Interviewer: The target is a putative enoyl-CoA hydratase/isomerase from Mycobacterium.

Target sequence: MLLAYGGAMAAVELETLEDNIACVTLNRPKLLNAIDGSLIDAMDHALDVLSNGEFRVAILTGAGRGFCAGADLSGTGEPWTKPATGSTTPAFKTSYDAQVRLADQLTRLYELPIPVIAAVNGAAVGGGLAFALHCDIRIASEHARFSSAFIKAGFSSMDMGTSYLLPKIVGAGVARELMLTGRIIDAAEAYRIKLVHEVVASDTLMTAAVGMARSILENNAYGV

Starting binder: SDIAKMTIPELVADSYRAVELLKHQEEMSIPEAQRILERLKALIYELEDKQDGYEYIDDILRAMISFHFFSAKVQERIENS

Predicted structure:
Amino acid sequence: MLLAYGGAMAAVELETLEDNIACVTLNRPKLLNAIDGSLIDAMDHALDVLSNGEFRVAILTGAGRGFCAGADLSGTGEPWTKPATGSTTPAFKTSYDAQVRLADQLTRLYELPIPVIAAVNGAAVGGGLAFALHCDIRIASEHARFSSAFIKAGFSSMDMGTSYLLPKIVGAGVARELMLTGRIIDAAEAYRIKLVHEVVASDTLMTAAVGMARSILENNAYGV
Amino acid sequence: SDIAKMTIPELVADSYRAVELLKHQEEMSIPEAQRILERLKALIYELEDKQDGYEYIDDILRAMISFHFFSAKVQERIENS
Repeated sequence: MLLAYGGAMAAVELETLEDNIACVTLNRPKLLNAIDGSLIDAMDHALDVLSNGEFRVAILTGAGRGFCAGADLSGTGEPWTKPATGSTTPAFKTSYDAQVRLADQLTRLYELPIPVIAAVNGAAVGGGLAFALHCDIRIASEHARFSSAFIKAGFSSMDMGTSYLLPKIVGAGVARELMLTGRIIDAAEAYRIKLVHEVVASDTLMTAAVGMARSILENNAYGV
Repeated sequence: SDIAKMTIPELVADSYRAVELLKHQEEMSIPEAQRILERLKALIYELEDKQDGYEYIDDILRAMISFHFFSAKVQERIENS
């Protein structure tokens, strides 16, 4: 069954791929799915749907060449929050409020009552890396790229859960180096350090993600 | 526009040049910094649009990371002014 939501479709799409499998697609491909207010709003709506018990597995992916290239802090995207006109609020508080909203959404993703598979089709950077880390499983295309760059925009105490999750996945030493340098790593390195479960050709990425989803469903089925 | 006529190597070179200018954004007016940020964004967009395949994914990503970093810095200046 294909589910579509009005204004949410502009920045995030949700569809039924098969019985019990949802696919959530980040859909601002021209900027590699950078996060603005429209994307956060649409993702909140998708998370509402995923929380209602209709699906047993979800896949999270990006439209186009990127997965999610991080927060759109340019001031040219849809605002995440709106400071009052003429506000004297310091920049770190405005950046802090935006990061809190994204962090809350990432917590919702992490706490979903169903497994989520990140099908990382391209760049996963900053908040985009955080989205991938808050999924249960990561499968990457050969074009995937990963970086913690600008995840700490504002102040270092707000990293969207990356300093908590990344060491648990790749080990403390590797996680610390990646967070300190912000360097971009490719799919082969991501596999080597165990950030991702597997690396596949880009044209087989969704097939691999659906295969994983089916394995999860089969594990829970009665009569086996 | 001049950006629409640029070749991919020119877009890459000009994006690096814009980033170099932005390293000095605190030494220029906020409107001037914003103009360079808008140019860098347009260069990234055109490079992504012209690219066929993934040959320039790392160049685009580095430029995007720089764009977001300096956007945050300039936004901080705006909110503190």

All structures and binding effects here come from computation, not experiment.

What are the binder substitutions Tyr54 to Gln and Glu76 to Asp predicted to do?

Designer: They weaken binding. Tyr54, in a binder loop, lies against target Arg65 and His143, while Gln keeps only His143. Position 76 makes no lasting contact either way, so the lost ring is the likelier cause.

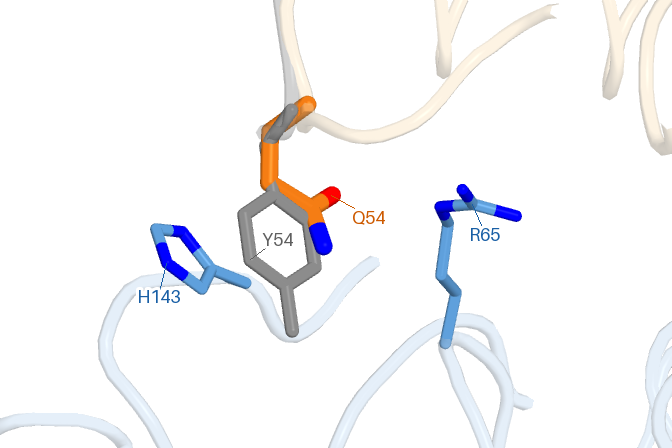
Tyr54 to Gln beside target Arg65 and His143, with the old side chain gray, the new one orange and target residues blue. These views use one predicted model apiece and draw its polar contacts as dashes; the text goes by what most predictions agree on, which may be fewer bonds.

Interviewer: Does Tyr54 to Phe with Ile57 to Val gain or lose affinity?

Designer: It loses a great deal of predicted affinity. Phe keeps both of the tyrosine's partners, but the shorter Val, in binder helix 3, hardly reaches target Arg145. The missing hydroxyl, the looser packing or both could be responsible.

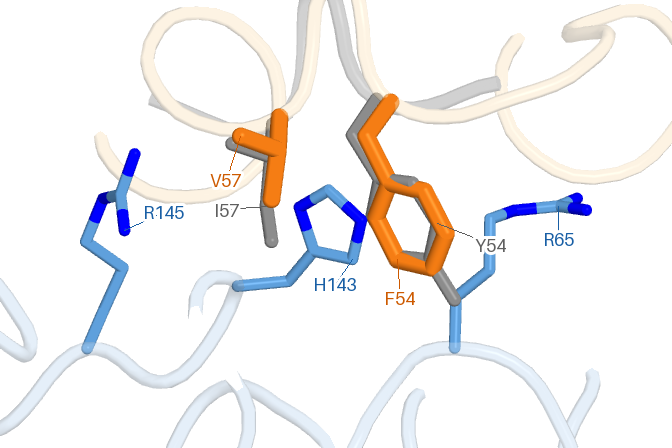
Tyr54 to Phe and Ile57 to Val near target Arg65, His143 and Arg145.

Interviewer: Is His68 to Asn with Glu76 to Ala a gain, a loss or neutral?

Designer: Neutral, as modelled. His68, in helix 3, rests against target Asp72 and Phe150. Asn keeps Phe150, meets Leu73 and hydrogen-bonds to the backbone of Ala71, apparently an even trade. Position 76 still has no stable partner.

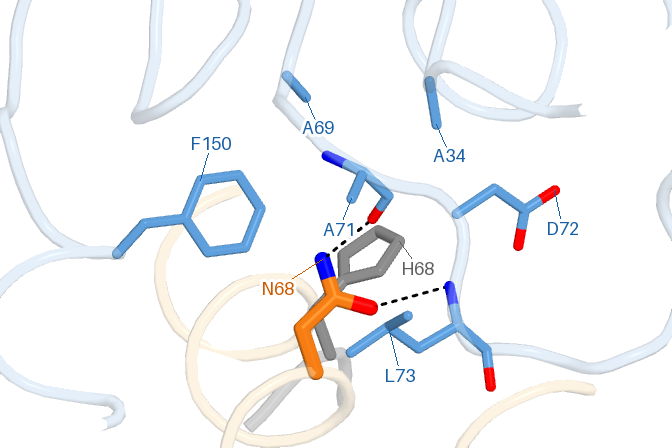
His68 to Asn among target Ala71, Asp72, Leu73 and Phe150.

Interviewer: Does Phe67 to Leu with Glu79 to Asp strengthen binding?

Designer: Yes, in the prediction, and this becomes the working design. Position 67, in helix 3, exchanges target Ser74 for Leu73, a more natural hydrophobic partner. Binder Lys41 also gains contact with that leucine and a hydrogen bond to its backbone. Position 79 has no consistent contact, though neither substitution is tested alone.

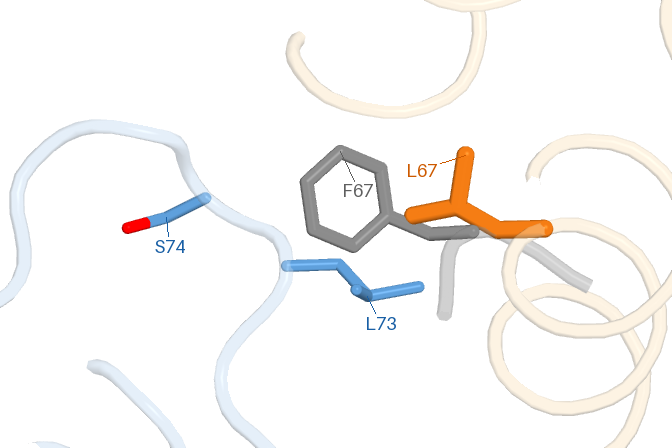
Phe67 to Leu beside target Leu73 and Ser74.

Interviewer: What follows from Tyr45 to Ala with His68 to Phe?

Designer: Little, computationally. Ala45, in helix 2, gives up the tyrosine's contacts with target Leu31 and Ser74. The binder shifts, and Phe68 settles against target Ala34 and the Gly70 to Asp72 stretch. Gains and losses may cancel, and the working design stays.

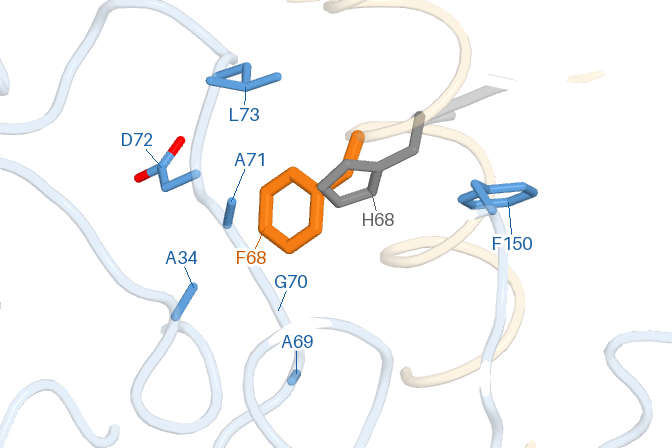
His68 to Phe near target Ala34, Gly70, Ala71 and Asp72.

Interviewer: Would Tyr54 to Lys with Ile60 to Val bind less well?

Designer: Yes, far less well by prediction, and the complex cannot be placed reliably. Lys would put a positive charge where the ring meets target Arg65, which may repel it. Val also shortens a helix 3 residue near target Leu32, so the blame is uncertain.

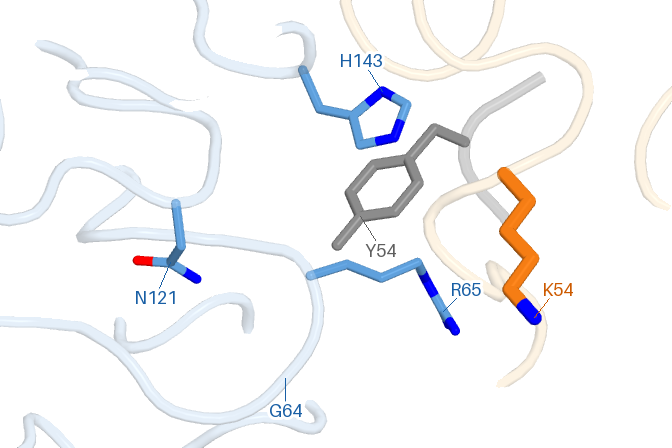
Tyr54 to Lys, overlaid on the earlier pose, near target Arg65 and His143.

Interviewer: What does Gly53 to Ile do?

Designer: It weakens predicted binding. This loop glycine's backbone hydrogen-bonds to target Arg65. Ile touches target Leu32 and Arg65 but loses that bond, and binder Glu48 loses its own hydrogen bond and salt bridge to the arginine. A branched side chain probably disturbs the loop's fit.

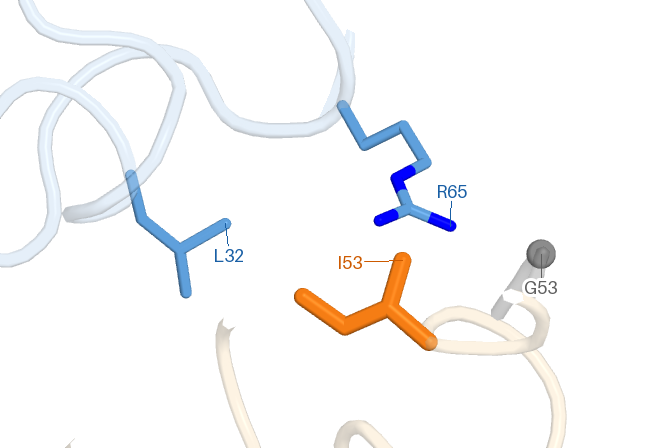
Gly53 to Ile beside target Leu32 and Arg65, with the old binder overlaid on the new pose.

Interviewer: Is affinity gained or lost with Ile60 to Ala?

Designer: Much of the computed affinity is lost, and no dependable binding arrangement emerges. Ile60 only grazes target Leu32, which hardly explains such a drop. Its bulk may support the binder's own fold.

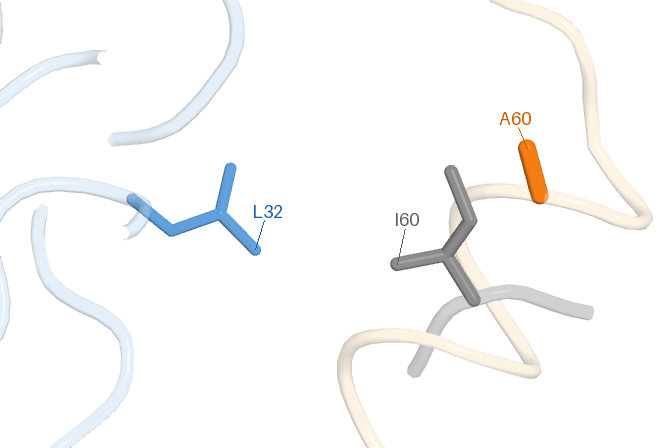
Ile60 to Ala beside target Leu32.

Interviewer: How would you label Leu67 to Ile?

Designer: Neutral in the model, so Leu stays. Ile makes lighter contact with target Leu73, but a hydrophobic side chain of the same size seems sufficient.

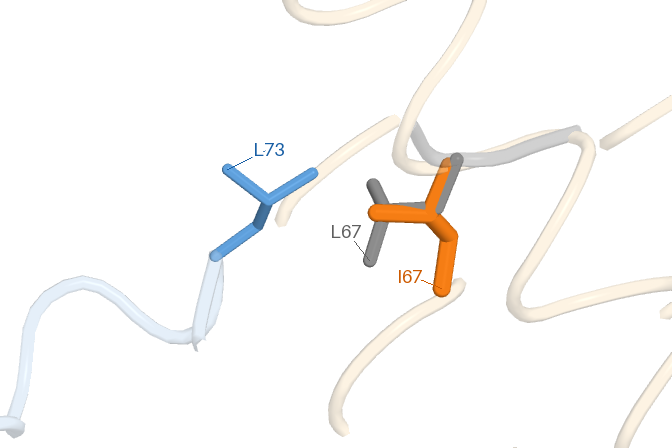
Leu67 to Ile beside target Leu73.

Interviewer: Does Glu48 to Tyr with Ile57 to Phe strengthen binding?

Designer: No, predicted binding gets weaker. Tyr48, in helix 2, trades the salt bridge with target Arg65 for a hydrogen bond to Pro29's backbone and broader packing. Phe57 presses against target Leu32 and Arg65, while binder Lys41 loses target Leu73 and binder Met64 loses target Ala69. This pair alone cannot show which substitution hurts.

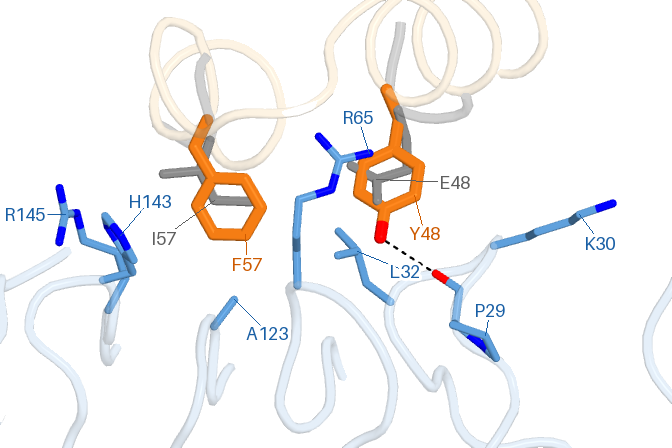
Glu48 to Tyr and Ile57 to Phe near target Pro29, Lys30, Leu32 and Arg65.

Interviewer: Can you sum up Ile65 to Trp with His68 to Val?

Designer: A steep predicted decline. Ile65, in helix 3, nestles against target Ala149, Phe150 and Ile184. Trp retains only Ala149, suggesting it is too large. Val68 also loses target Phe150 and the histidine's hydrogen bond to Ala71's backbone, so both may contribute.

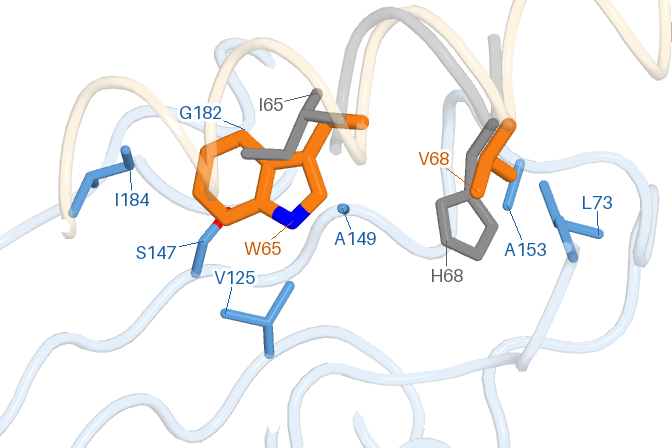
Ile65 to Trp and His68 to Val near target Leu73, Ala149, Ala153 and Ile184.

Interviewer: Would Glu48 to Tyr alone bind less well than the working design?

Designer: No, it is expected to bind better, and it is carried forward. The ring lies against target Lys30, Leu32 and Arg65 and hydrogen-bonds to Pro29's backbone. Its own backbone still bonds to Arg65, and binder Gln51 adds another bond there. Together these apparently outweigh the salt bridge, which points to Phe57 as the earlier liability.

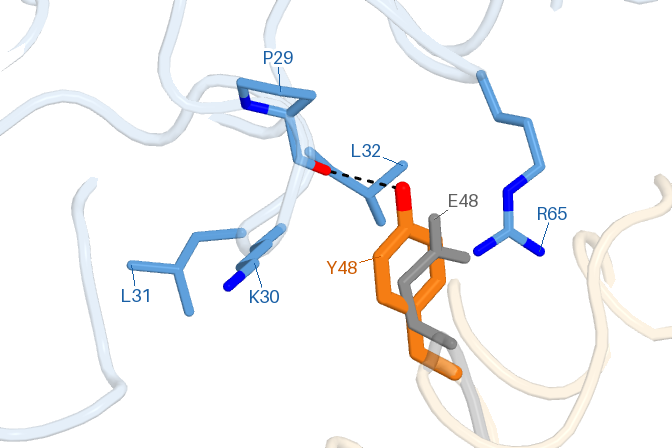
Glu48 to Tyr among target Pro29, Lys30, Leu32 and Arg65.

Interviewer: What do Asp52 to Glu and Ile65 to Asn do?

Designer: They sharply weaken predicted binding and leave the binder's placement uncertain. Asp52, in the loop, only skims target Arg65, and Glu keeps its charge. I suspect Asn more, since a polar amide poorly suits the hydrophobic patch around target Phe150 and Ile184.

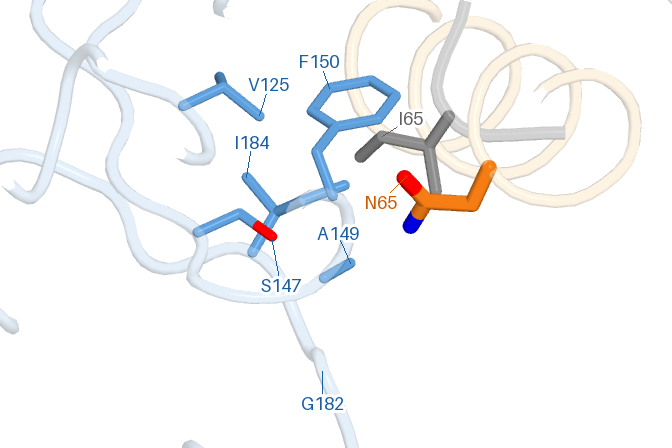
Ile65 to Asn near target Ala149, Phe150 and Ile184.

Interviewer: Does Arg62 to Leu with Ile65 to Phe gain or lose affinity?

Designer: It loses heavily in the calculation. Position 62, in helix 3, brushes target Ile184 either way. Phe65 keeps the isoleucine's partners and adds target Val125, but binder Lys41 lets go of target Leu73 and Ser74. The local contacts don't explain the loss, though the ring may alter how the helix sits.

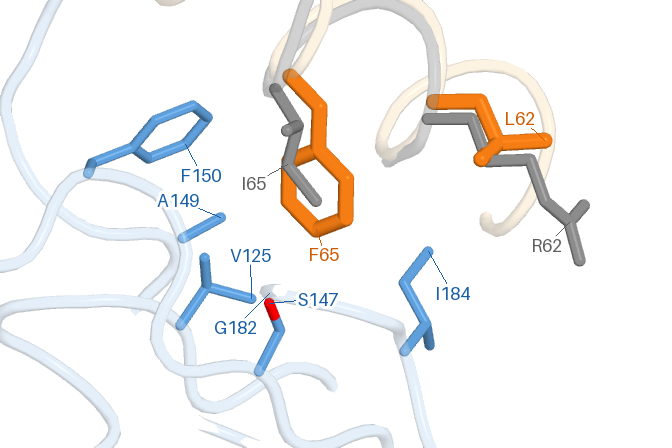
Ile65 to Phe and Arg62 to Leu near target Val125, Ala149, Phe150 and Ile184.

Interviewer: Gain, loss or neutral for Met64 to Arg?

Designer: A predicted loss. Met64, in helix 3, lightly touches target Leu32, Ala69, Leu73 and Phe150. Arg hydrogen-bonds to the backbones of Ala69 and Ala71, but that probably doesn't repay putting a charge in such nonpolar surroundings.

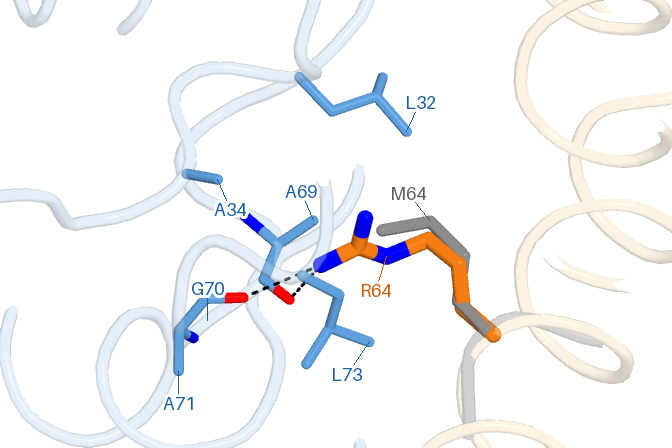
Met64 to Arg among target Leu32, Ala69, Ala71 and Leu73.

Interviewer: Does Asp49 to Ser with Ala72 to Ser strengthen binding?

Designer: No, modelled binding stays about the same, and neither is kept. Asp49, in helix 2, has only a marginal contact with target Lys30 to lose, and binder position 72 has no lasting partner either way.

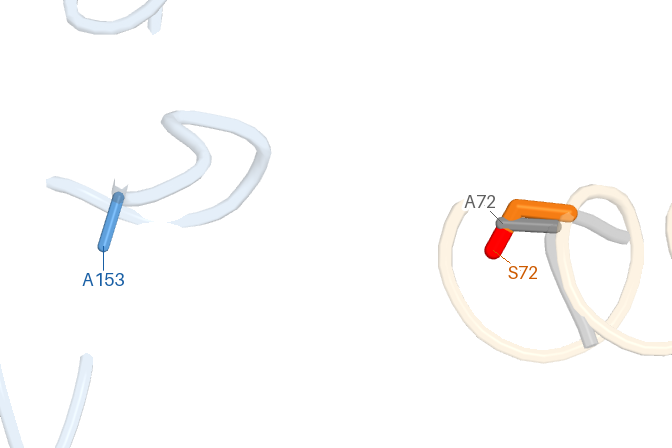
Ala72 to Ser near target Ala153.

Interviewer: Briefly, what is the consequence of Tyr48 to Met with Asp58 to Gly?

Designer: A severe predicted decline, with no trustworthy model of the complex. Met lacks the ring and the hydroxyl that reaches target Pro29. Gly removes the salt bridge to target Arg145 and may loosen helix 3. Either could be costly.

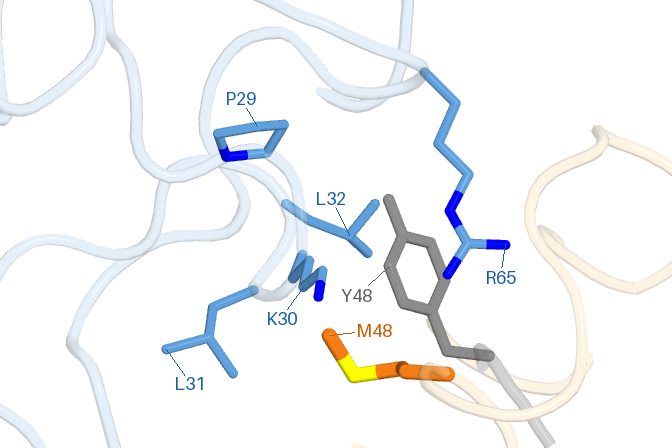
Tyr48 to Met near target Pro29, Lys30, Leu32 and Arg65.

Interviewer: Would Lys50 to Arg with His68 to Leu bind less well?

Designer: No, it is predicted to bind better, and both are kept. The binder shifts, and position 68 leaves target Leu73 and Phe150 to lie along Ala34 and Ala69 through Asp72. Helix 2 gains contacts with target Pro29, Lys30 and Leu31. Position 50 has no regular partner, so Leu is the likelier driver. Still, Phe reaches a similar spot without a net gain when paired with Ala45, so the credit is uncertain.

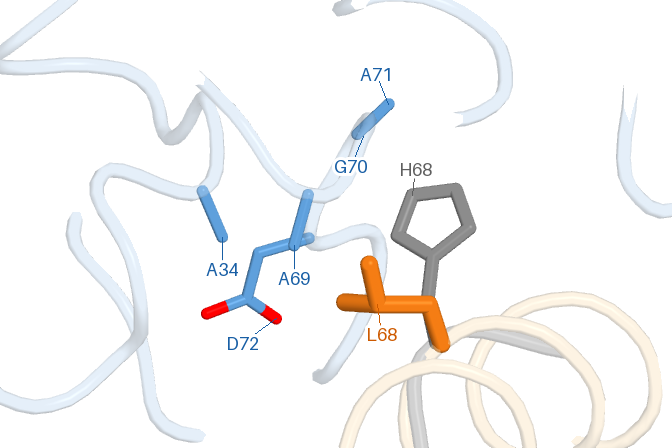
His68 to Leu near target Ala34 and Ala69 through Asp72, with the old binder overlaid on the new pose.

Interviewer: Which design is best overall?

Designer: That last one, which carries Tyr48, Arg50, Leu67, Leu68 and Asp79. It is predicted to bind far better than the start, with a confidently modelled interface.

Final binder: SDIAKMTIPELVADSYRAVELLKHQEEMSIPEAQRILERLKALIYELYDRQDGYEYIDDILRAMISLLFFSAKVQERIDNS

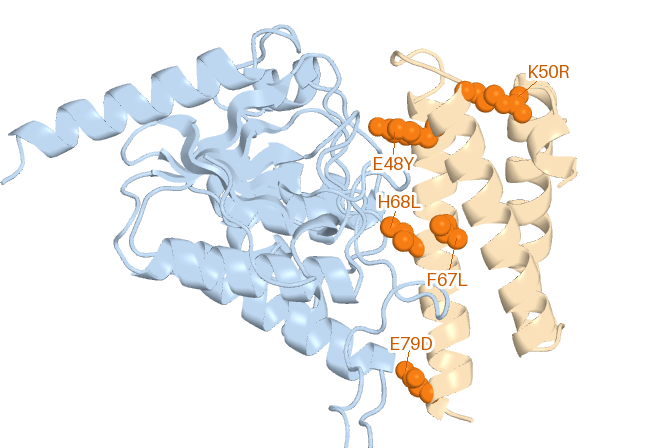
The final complex, with the target pale blue, the binder pale orange and side chains that differ from the start as orange spheres.

Interviewer: What does this target want from a binder?

Designer: The predictions favor surrounding target Arg65 with binder Tyr48, a glycine at 53 and Tyr54, and pairing binder Asp58 with target Arg145. Along helix 3 they favor medium-sized hydrophobic side chains. Ile57 meets target Arg65, Ile60 and Met64 meet Leu32, Leu61 and Ile65 meet Ile184, and Leu68 follows the loop around Ala71. Position 67 accepts Leu or Ile, and in the final model binder Asp79 hydrogen-bonds to target Thr94 and Ser95.

They disfavor bulk at 53, an aromatic ring at 57, a small residue at 60 and a positive charge at 64. Every variant replacing Tyr54 or Ile65 also fares worse, though always with a second substitution. Added contacts alone are no reason to expect tighter binding, because side-chain size and chemistry have to suit the site.